Nanobody mutations against a YwqK family antitoxin

The target is a toxin-antitoxin system YwqK family antitoxin from Glycomyces.

Target sequence: MGQEELTDTSAMPRVPDDDLDVDGDQRFSYEGRRFTGIGFEENRGGGRDEIAYRDGYQHGPARTIAADGTVLVEDWYCKAFRHGVSRQFRPDGSLAAAVAYDGGTVVWRVAFDGGVATEQWALPSDAPEQESIAKTRTVYDLPPVPGPSAAASLGVH

Starting nanobody, numbered sequentially along the chain: QVQLVESGGGPVEAGGSLRLSCAASGRDAGDAFMAWFRQAPGKEREFLSVLTPFGTLLSIADSVKGRFTMSRDPAKITVYLQMNGLKPEDTAVYYCAASPSAFGFSRRRKLGAVDWGQGTQVTVSS

This is the structural model for those sequences.
């Protein structure tokens, strides 16, 4: 069995933000090695911010957690790009919005009220940004971004 | 990039109220985390409050909790700071700020760019 890939953030090394070093290319290290794990700090609301890293880059989930443990924001990164479906929650835990990023660019968003989509937008297929988005995804080998139906797939938190 | 223009500052008597506005524009304005900060003369910039792009409160500073309320009008991409019970120590330049990430406003780690407005002066007389 080769080196095991961490897919569950609960099993990853957890390191206070103050113990991470960062270089001029925004690459993070812990004890002289490129960091793979979870960096955390207390946020301004008395809760916790958690950021996943792989090989010194942001990679995986990044969460803003309220003092009572409620996840308020869950972002996703791939190879340091904001990439995937970001979710924003109300204090009662209900989904307020989902925003999809493709290589750092917003490609769709959906707002929710009472579990029902109340507003949505998607980048038009003929928008000038589409070519550069596709090039970035290809150059950096980023996975496909789910469509807006993925916003409704959120389970319990 | 998000362009930000604050308004609504001015002189006010102690115990009074003001409502500050921040108009955001630019392609990314609708997806920005928006915050208010202030800077009193001779002091460092102080965090006040931050909302998600859809208006959920992430945090508010203890020094203004119960007196200040931040809100957002998603139709206009505008954020507000309602300031009640103003005191002379609230005298400062008030800044609106925007970031694509909740972590752009982190105290210790700044992940992501932060766009700042030019500020609006609030002066509270005794």
């Amino acid at each position: 069995m080769g080196q095991e890939e961490l897919t569950d953030t609960s099993a990853m090394p957890r390191v206070p933000d103050d113990d991470l070093d960062v270089d001029g290319d925004q690459r993070f290290s812990y004890e002289g090695r490129r960091f793979t794990g979870i960096g955390f700090e207390e946020n301004r609301g008395g809760g916790r911010d958690e950021i996943a890293y792989r090989d010194g880059y942001q990679h995986g989930p990044a969460r803003t957690i309220a003092a009572d443990g409620t996840v308020l924001v869950e972002d996703w990164y791939c190879k340091a790009f904001r990439h995937g479906v970001s979710r924003q929650f109300r204090p009662d835990g209900s989904l307020a919005a989902a925003v999809a990023y493709d290589g750092g660019t917003v490609v769709w968003r959906v707002a929710f009220d009472g579990g029902v989509a109340t507003e949505q937008w998607a980048l038009p297929s003929d928008a000038p940004e589409q070519e550069s988005i596709a090039k970035t995804r290809t150059v950096y080998d980023l996975p496909p971004v789910p469509g807006p139906s993925a916003a409704a797939s959120l389970g319990v938190h | 990039q998000v362009q930000l223009v604050e308004s609504g500052g001015g002189p006010v008597e102690a115990g009074g109220s003001l409502r500050l506005s921040c108009a955001a524009s630019g392609r990314d304005a609708g997806d920005a985390f928006m915050a208010w900060f202030r800077q009193a003369p001779g002091k460092e910039r102080e965090f006040l409050s931050v909302l998600t792009p859809f208006g959920t409160l992430l945090s508010i500073a203890d020094s203004v909790k119960g007196r200040f309320t931040m809100s957002r009008d998603p139709a206009k991409i505008t954020v507000y700071l309602q300031m009640n019970g103003l005191k002379p120590e609230d005298t400062a330049v008030y800044y609106c700020a925007a970031s694509p990430s909740a972590f752009g406003f982190s105290r210790r780690r700044k992940l992501g760019a932060v766009d700042w407005g030019q500020g609006t002066q609030v002066t509270v007389s005794s």

All structures and outcomes here are computed, so any statement about binding reflects a predicted interface score and no measurement.

1. With F33V in CDR1 and R109K in CDR3, the nanobody is predicted to bind more weakly. Binder F33 rests against target V73, while binder R109 lies against target D17 and F28, forming a salt bridge and a backbone hydrogen bond with D17. Neither replacement keeps a stable contact. Valine is shorter and lysine lacks the flat guanidinium group, so either could be responsible. The starting design remains the incumbent.

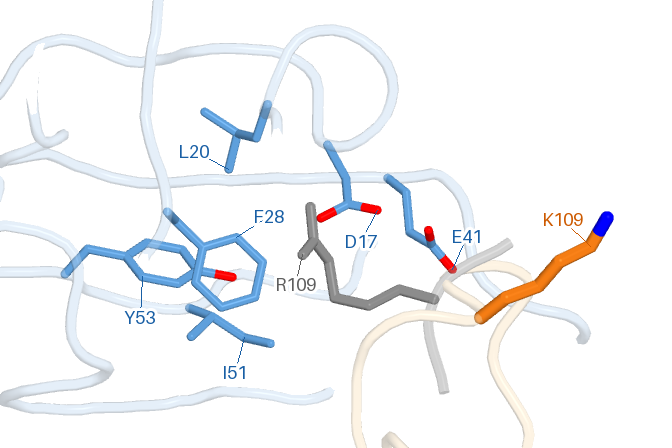
R109K near target D17, L20 and F28, with the old side chain in gray, the new one in orange and target residues in blue. Dashes in these pictures mark polar contacts in a single prediction; the text goes by what most predictions agree on, which may be fewer bonds.

2. T52V in CDR2 and L111E in CDR3 make the modelled interaction weaker. Valine turns a marginal contact with target V73 into real packing, but glutamate loses the leucine's light touch on target F28, I51, Y53 and Q58. A charge probably suits that largely hydrophobic patch poorly, though the pose also shifts and the mutations cannot be separated. Both are dropped.

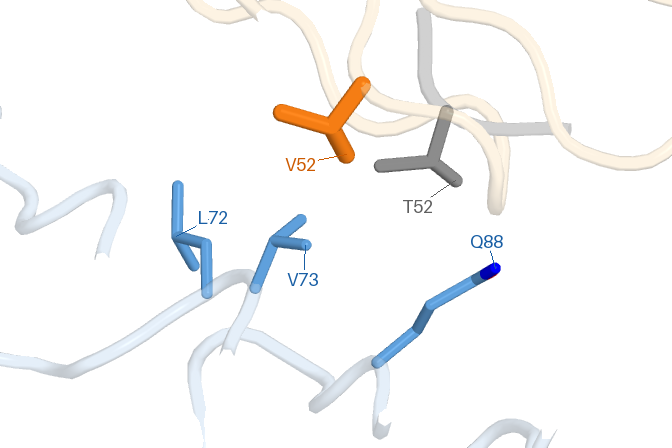
T52V beside target L72, V73 and Q88.

3. S106D, in CDR3, sends computed binding sharply down. The serine only grazes target E41 and R44, whereas aspartate puts a negative charge next to E41. Repulsion is the likely cause, and binder R109 also comes away from target F28. The serine stays.

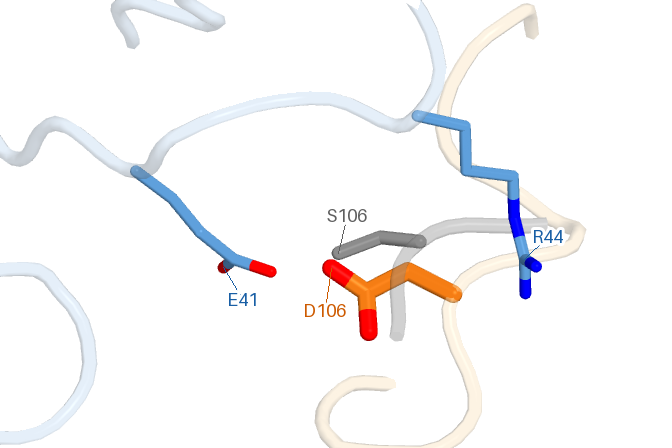
S106D with target E41 and R44.

4. The CDR1 mutation D31E is inferior by the score. Both acids form a salt bridge with the target's R109, but only aspartate also sits against target V106. The extra methylene seems to spoil a close fit even though the charge is conserved, and the incumbent stands.

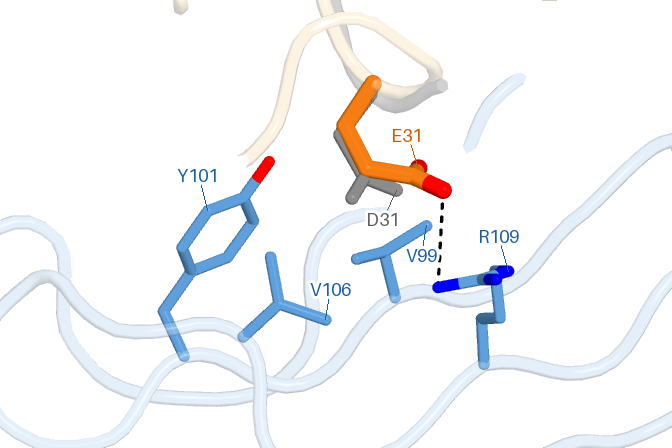
D31E among target V99, Y101, V106 and R109.

5. Combining G30E in CDR1 with S59H in CDR2 improves the modelled interface. Glycine has no lasting contact, while glutamate adds a salt bridge to target R109. Histidine gives up the serine's hydrogen bond to the target R44 backbone, keeps the one to G45, and spreads its ring across N43, R44 and G45. Elsewhere, binder T52 gains a hydrogen bond to target Q88 and binder R27 loses its salt bridge with target E129. Either mutation may contribute, and both enter the new incumbent.

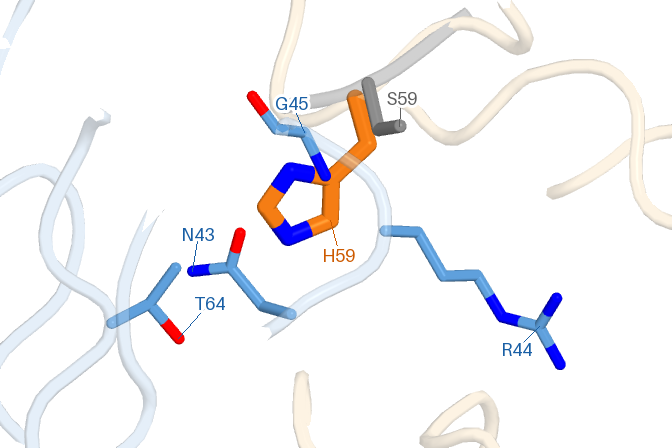
S59H alongside target N43, R44, G45 and T64.

6. P53W together with the reversion H59S, both in CDR2, is predicted to bind more weakly. Tryptophan trades the proline's contact with target Q88 for target V99 and R109. Serine retains the hydrogen bond to the target G45 backbone but loses the ring's packing along N43 to G45. The binder's R109 also loses backbone hydrogen bonds to target D17 and L20. The new bulk apparently does not repay these losses, and the design is set aside.

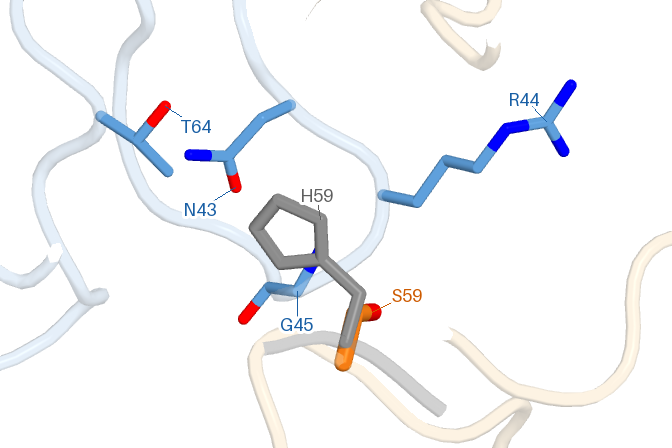
H59S near target N43, R44, G45 and T64.

7. Computed binding goes down with F103Y and S106L in CDR3. Tyrosine hydrogen bonds to the target backbone at A62 and R63 but loses the phenylalanine's packing on I51 and R63. At position 106, the backbone now hydrogen bonds to that of target R44, which makes no direct use of the leucine side chain. Binder R107 gains salt bridges with target D17 and E41, while binder H59 slips off target N43 and R44. Lost packing may outweigh the polar gains, and neither mutation is kept.

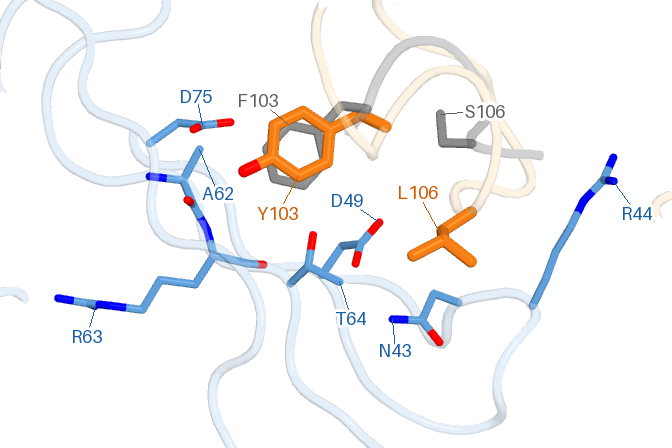
F103Y and S106L with target R44, D49, A62 and R63.

8. A102P in CDR3 leaves computed binding essentially unchanged. Alanine and proline both just brush target T64, V73 and D75. The loop appears to tolerate a stiffer backbone here without profiting from it, so the incumbent keeps its alanine.

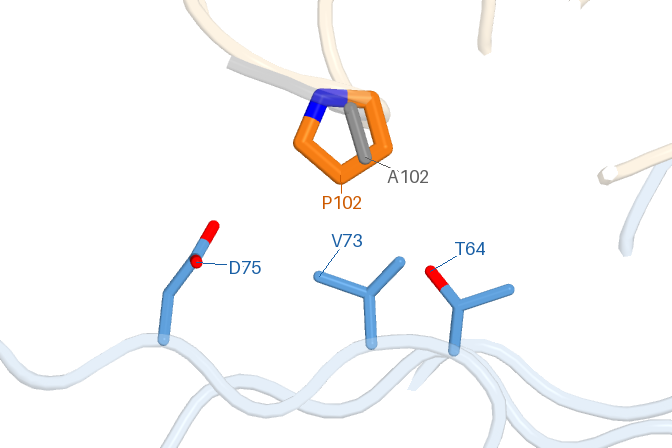
A102P beside target T64, V73 and D75.

9. With D31W in CDR1 and P53H in CDR2, the modelled interface deteriorates badly. Tryptophan leans on target R109 but forfeits the aspartate's salt bridge to it and the contact with V106. Histidine hydrogen bonds to target Q88 where proline packed, and binder T52 loses its own bond to Q88. The pose moves as well, so the blame is hard to assign, and both mutations are discarded.

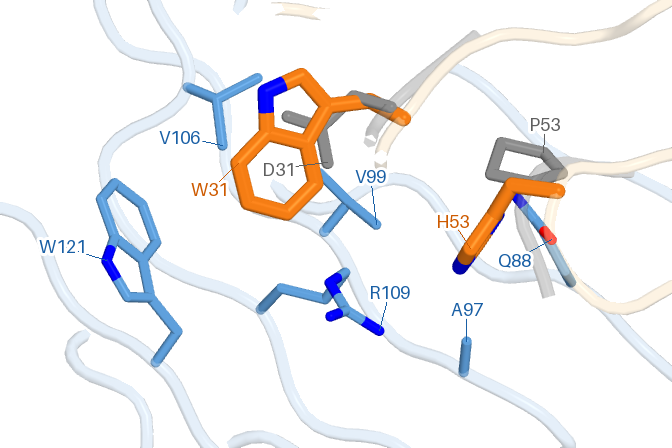
D31W and P53H near target Q88, V99, V106 and R109.

10. R107G in CDR3 is predicted to bind much more weakly. The arginine lies against target R44, and glycine makes no steady contact. Binder L58 and H59 also lose touch with target T64 and N43, respectively. These changes hardly explain so large a drop, especially as two arginines are not natural partners. Glycine may make the loop too flexible. The arginine stays.

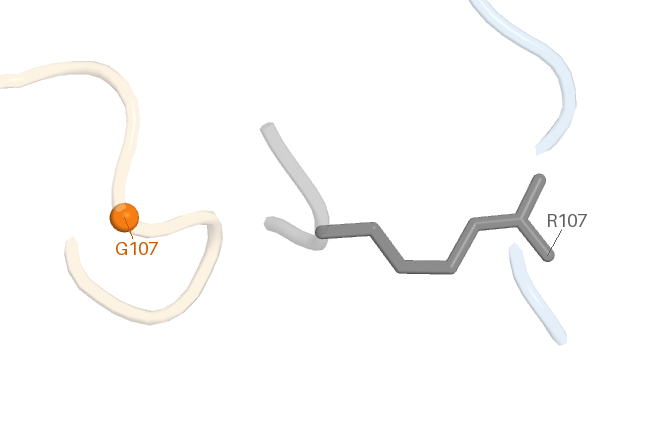
R107G, with the old binder superposed on the new pose and no target residue near enough to draw.

11. The CDR2 pair T56S and L58T is inferior by the score. Serine, like threonine, only skims target F89, R90 and A96. The clearer change is at binder position 58, where leucine spans target T64 and L72 but threonine reaches only L72. Reduced hydrophobic coverage is a plausible cause, and the incumbent is retained.

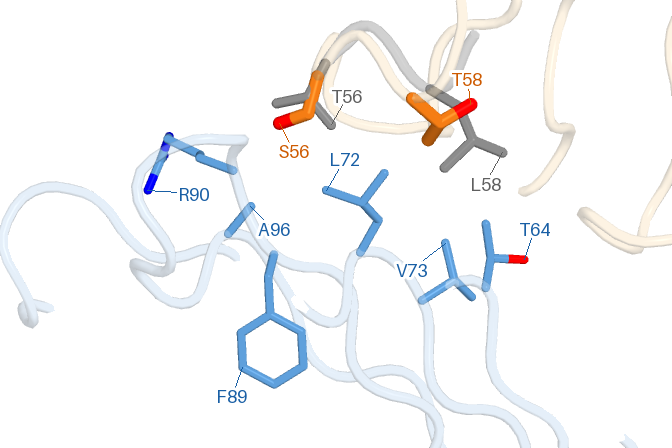
L58T and T56S with target T64, L72, F89, R90 and A96.

12. F33L in CDR1 and F54H in CDR2 make the modelled interaction far weaker. Leucine loses the phenylalanine's contact with target V73 and scarcely reaches Q88. Histidine keeps target A97 and A111 but lets go of Q88 and R109, and the hydrogen bond from binder T52 to target Q88 disappears. As in design 1, replacing binder F33 accompanies a loss, though again with a second mutation present. Neither is carried forward.

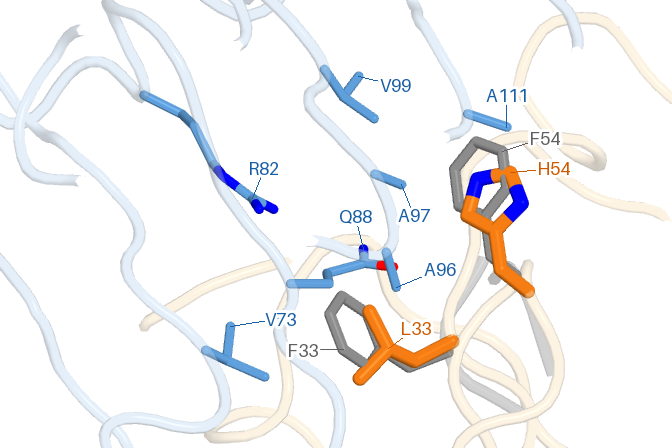
F54H and F33L near target V73, Q88, A97 and A111.

13. F54Y alone is about level with the incumbent by the score. Tyrosine preserves the packing on target Q88, A97 and A111, loses R109, and finds no hydrogen bond for its hydroxyl. Binder T52 loses its bond to target Q88 while binder R27 regains target E129. The changes seem to balance, and phenylalanine stays.

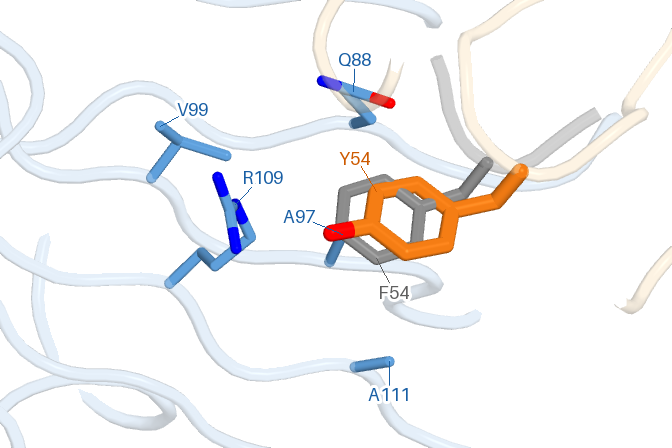
F54Y among target Q88, A97, V99, R109 and A111.

14. When D31E is paired with H59S, computed binding falls steeply. Glutamate keeps the salt bridge to target R109 and, this time, the contact with V106. Serine holds on to target R44 but loses N43 and G45, and the binder's R109 loses its hydrogen bond to the target D17 backbone. The drop exceeds that for D31E alone in design 4, hinting that the histidine matters, although the background differs. The incumbent stands.

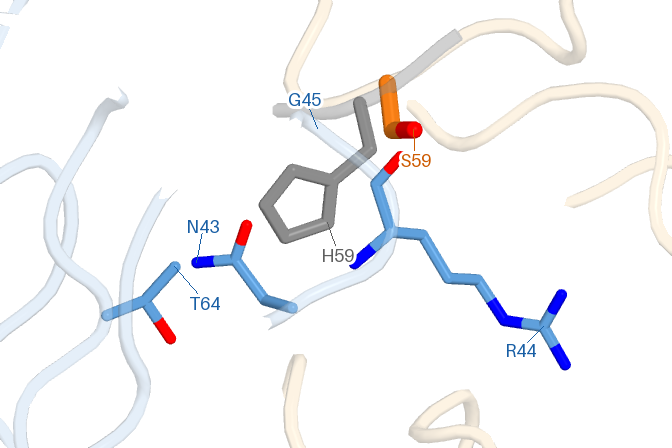
H59S beside target N43, R44, G45 and T64.

15. S106R in CDR3 is predicted to bind more tightly. Where serine makes only glancing contacts, arginine forms salt bridges with target D17, E41 and D49 and lies along E41 and D49. Binder R108 also engages target E41, while binder R109 gives up its salt bridge and hydrogen bond with target D17. A long cation evidently suits this acidic cluster, which fits the losses seen with aspartate and, less cleanly, leucine. This design becomes the incumbent.

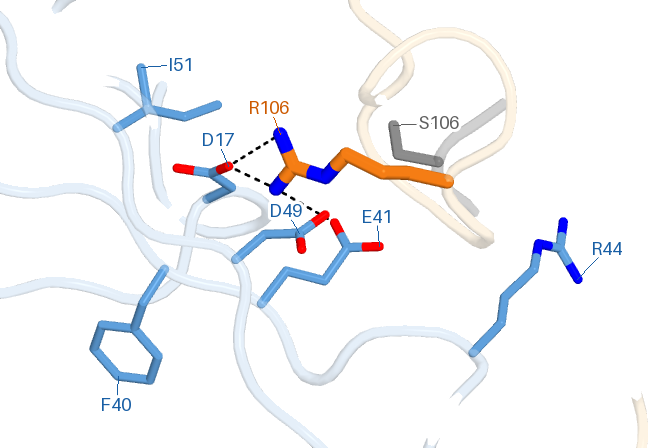
S106R with target D17, E41, R44 and D49.

16. The modelled interface deteriorates sharply with L111S in CDR3. Leucine rests on target I51, and serine finds no stable partner. The effect reaches CDR1, where the salt bridges from binder R27 to target E129 and from binder E30 to target R109 both break. Taken with L111E, this suggests that a hydrophobic residue here helps seat the whole nanobody. Leucine is retained.

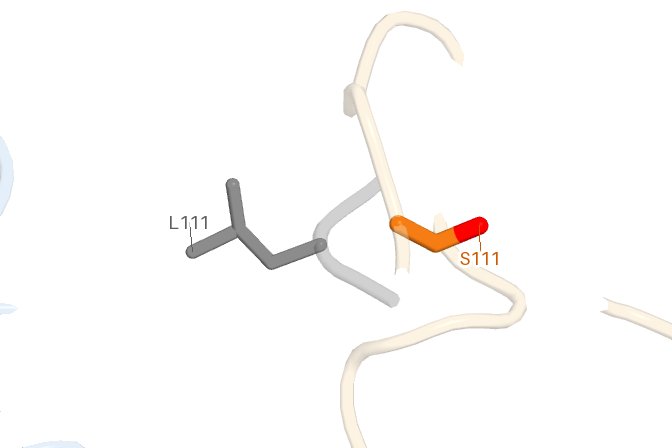
L111S, with the old binder overlaid on the new pose and no target residue close enough to show.

17. F54S and T56L in CDR2 make the modelled interaction stronger. Serine gives up the ring's contacts with target A97, R109 and A111, but hydrogen bonds to Q88 through both side chain and backbone. Leucine settles against target Q88, F89, R90 and A96, a surface the threonine hardly reaches. The smaller residue may let its larger neighbor move in, though neither is tested alone. Both join the incumbent.

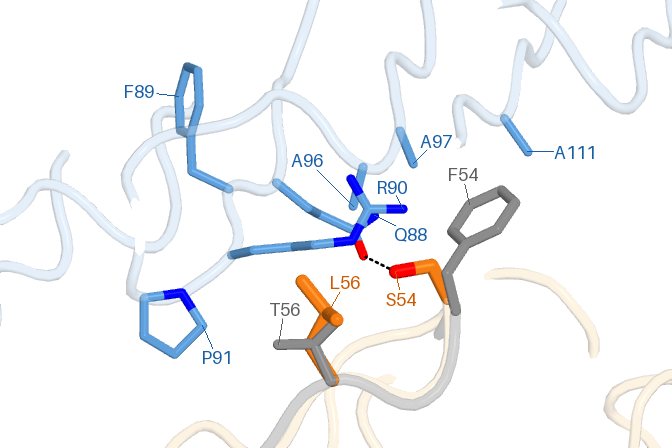
F54S and T56L near target Q88, F89, R90 and A96.

18. P100Y in CDR3 makes no appreciable difference to computed binding. Both residues hydrogen bond to target R82 through their backbone, which probably explains the indifference to the side chain. The ring adds no contact, binder L111 loses its packing on target F28, and proline is kept.

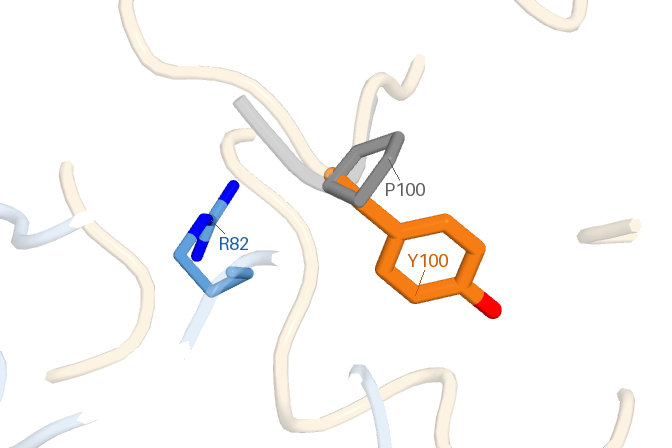
P100Y next to target R82.

The best design overall is design 17, carrying G30E, F54S, T56L, H59 in place of serine, and S106R. It is far superior to the starting nanobody by the score, and its interface is predicted with confidence.

Final sequence: QVQLVESGGGPVEAGGSLRLSCAASGRDAEDAFMAWFRQAPGKEREFLSVLTPSGLLLHIADSVKGRFTMSRDPAKITVYLQMNGLKPEDTAVYYCAASPSAFGFRRRRKLGAVDWGQGTQVTVSS

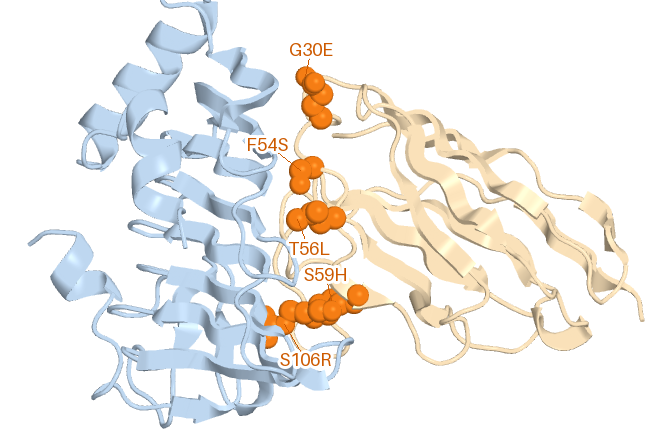
The whole final complex, with the target in pale blue, the binder in pale orange and side chains that differ from the start as orange spheres.

For this target, the predictions favor matching charge to two distinct regions. The acidic patch of target D17, D18, E41 and D49 suits CDR3 arginines, most clearly at binder position 106, supported by 108 and 109. Binder R107 is also worth keeping, for less obvious reasons. The target's R109 suits acids in CDR1, with glutamate at 30 and the shorter aspartate at 31.

The predictions also favor hydrophobic packing from binder F33 on target V73, L58 on target T64 and L72, F103 around target I51 and A62, and L111 near target F28 and I51. In CDR2, serine at 54 with leucine at 56 fits the surface around target Q88, and histidine at 59 covers target N43 to G45. Several of these preferences rest on paired mutations. Binder positions 100 and 102 tolerate the changes tried. The clearest things to avoid are a negative charge at 106, glycine at 107, a longer side chain at 31 and a polar one at 111.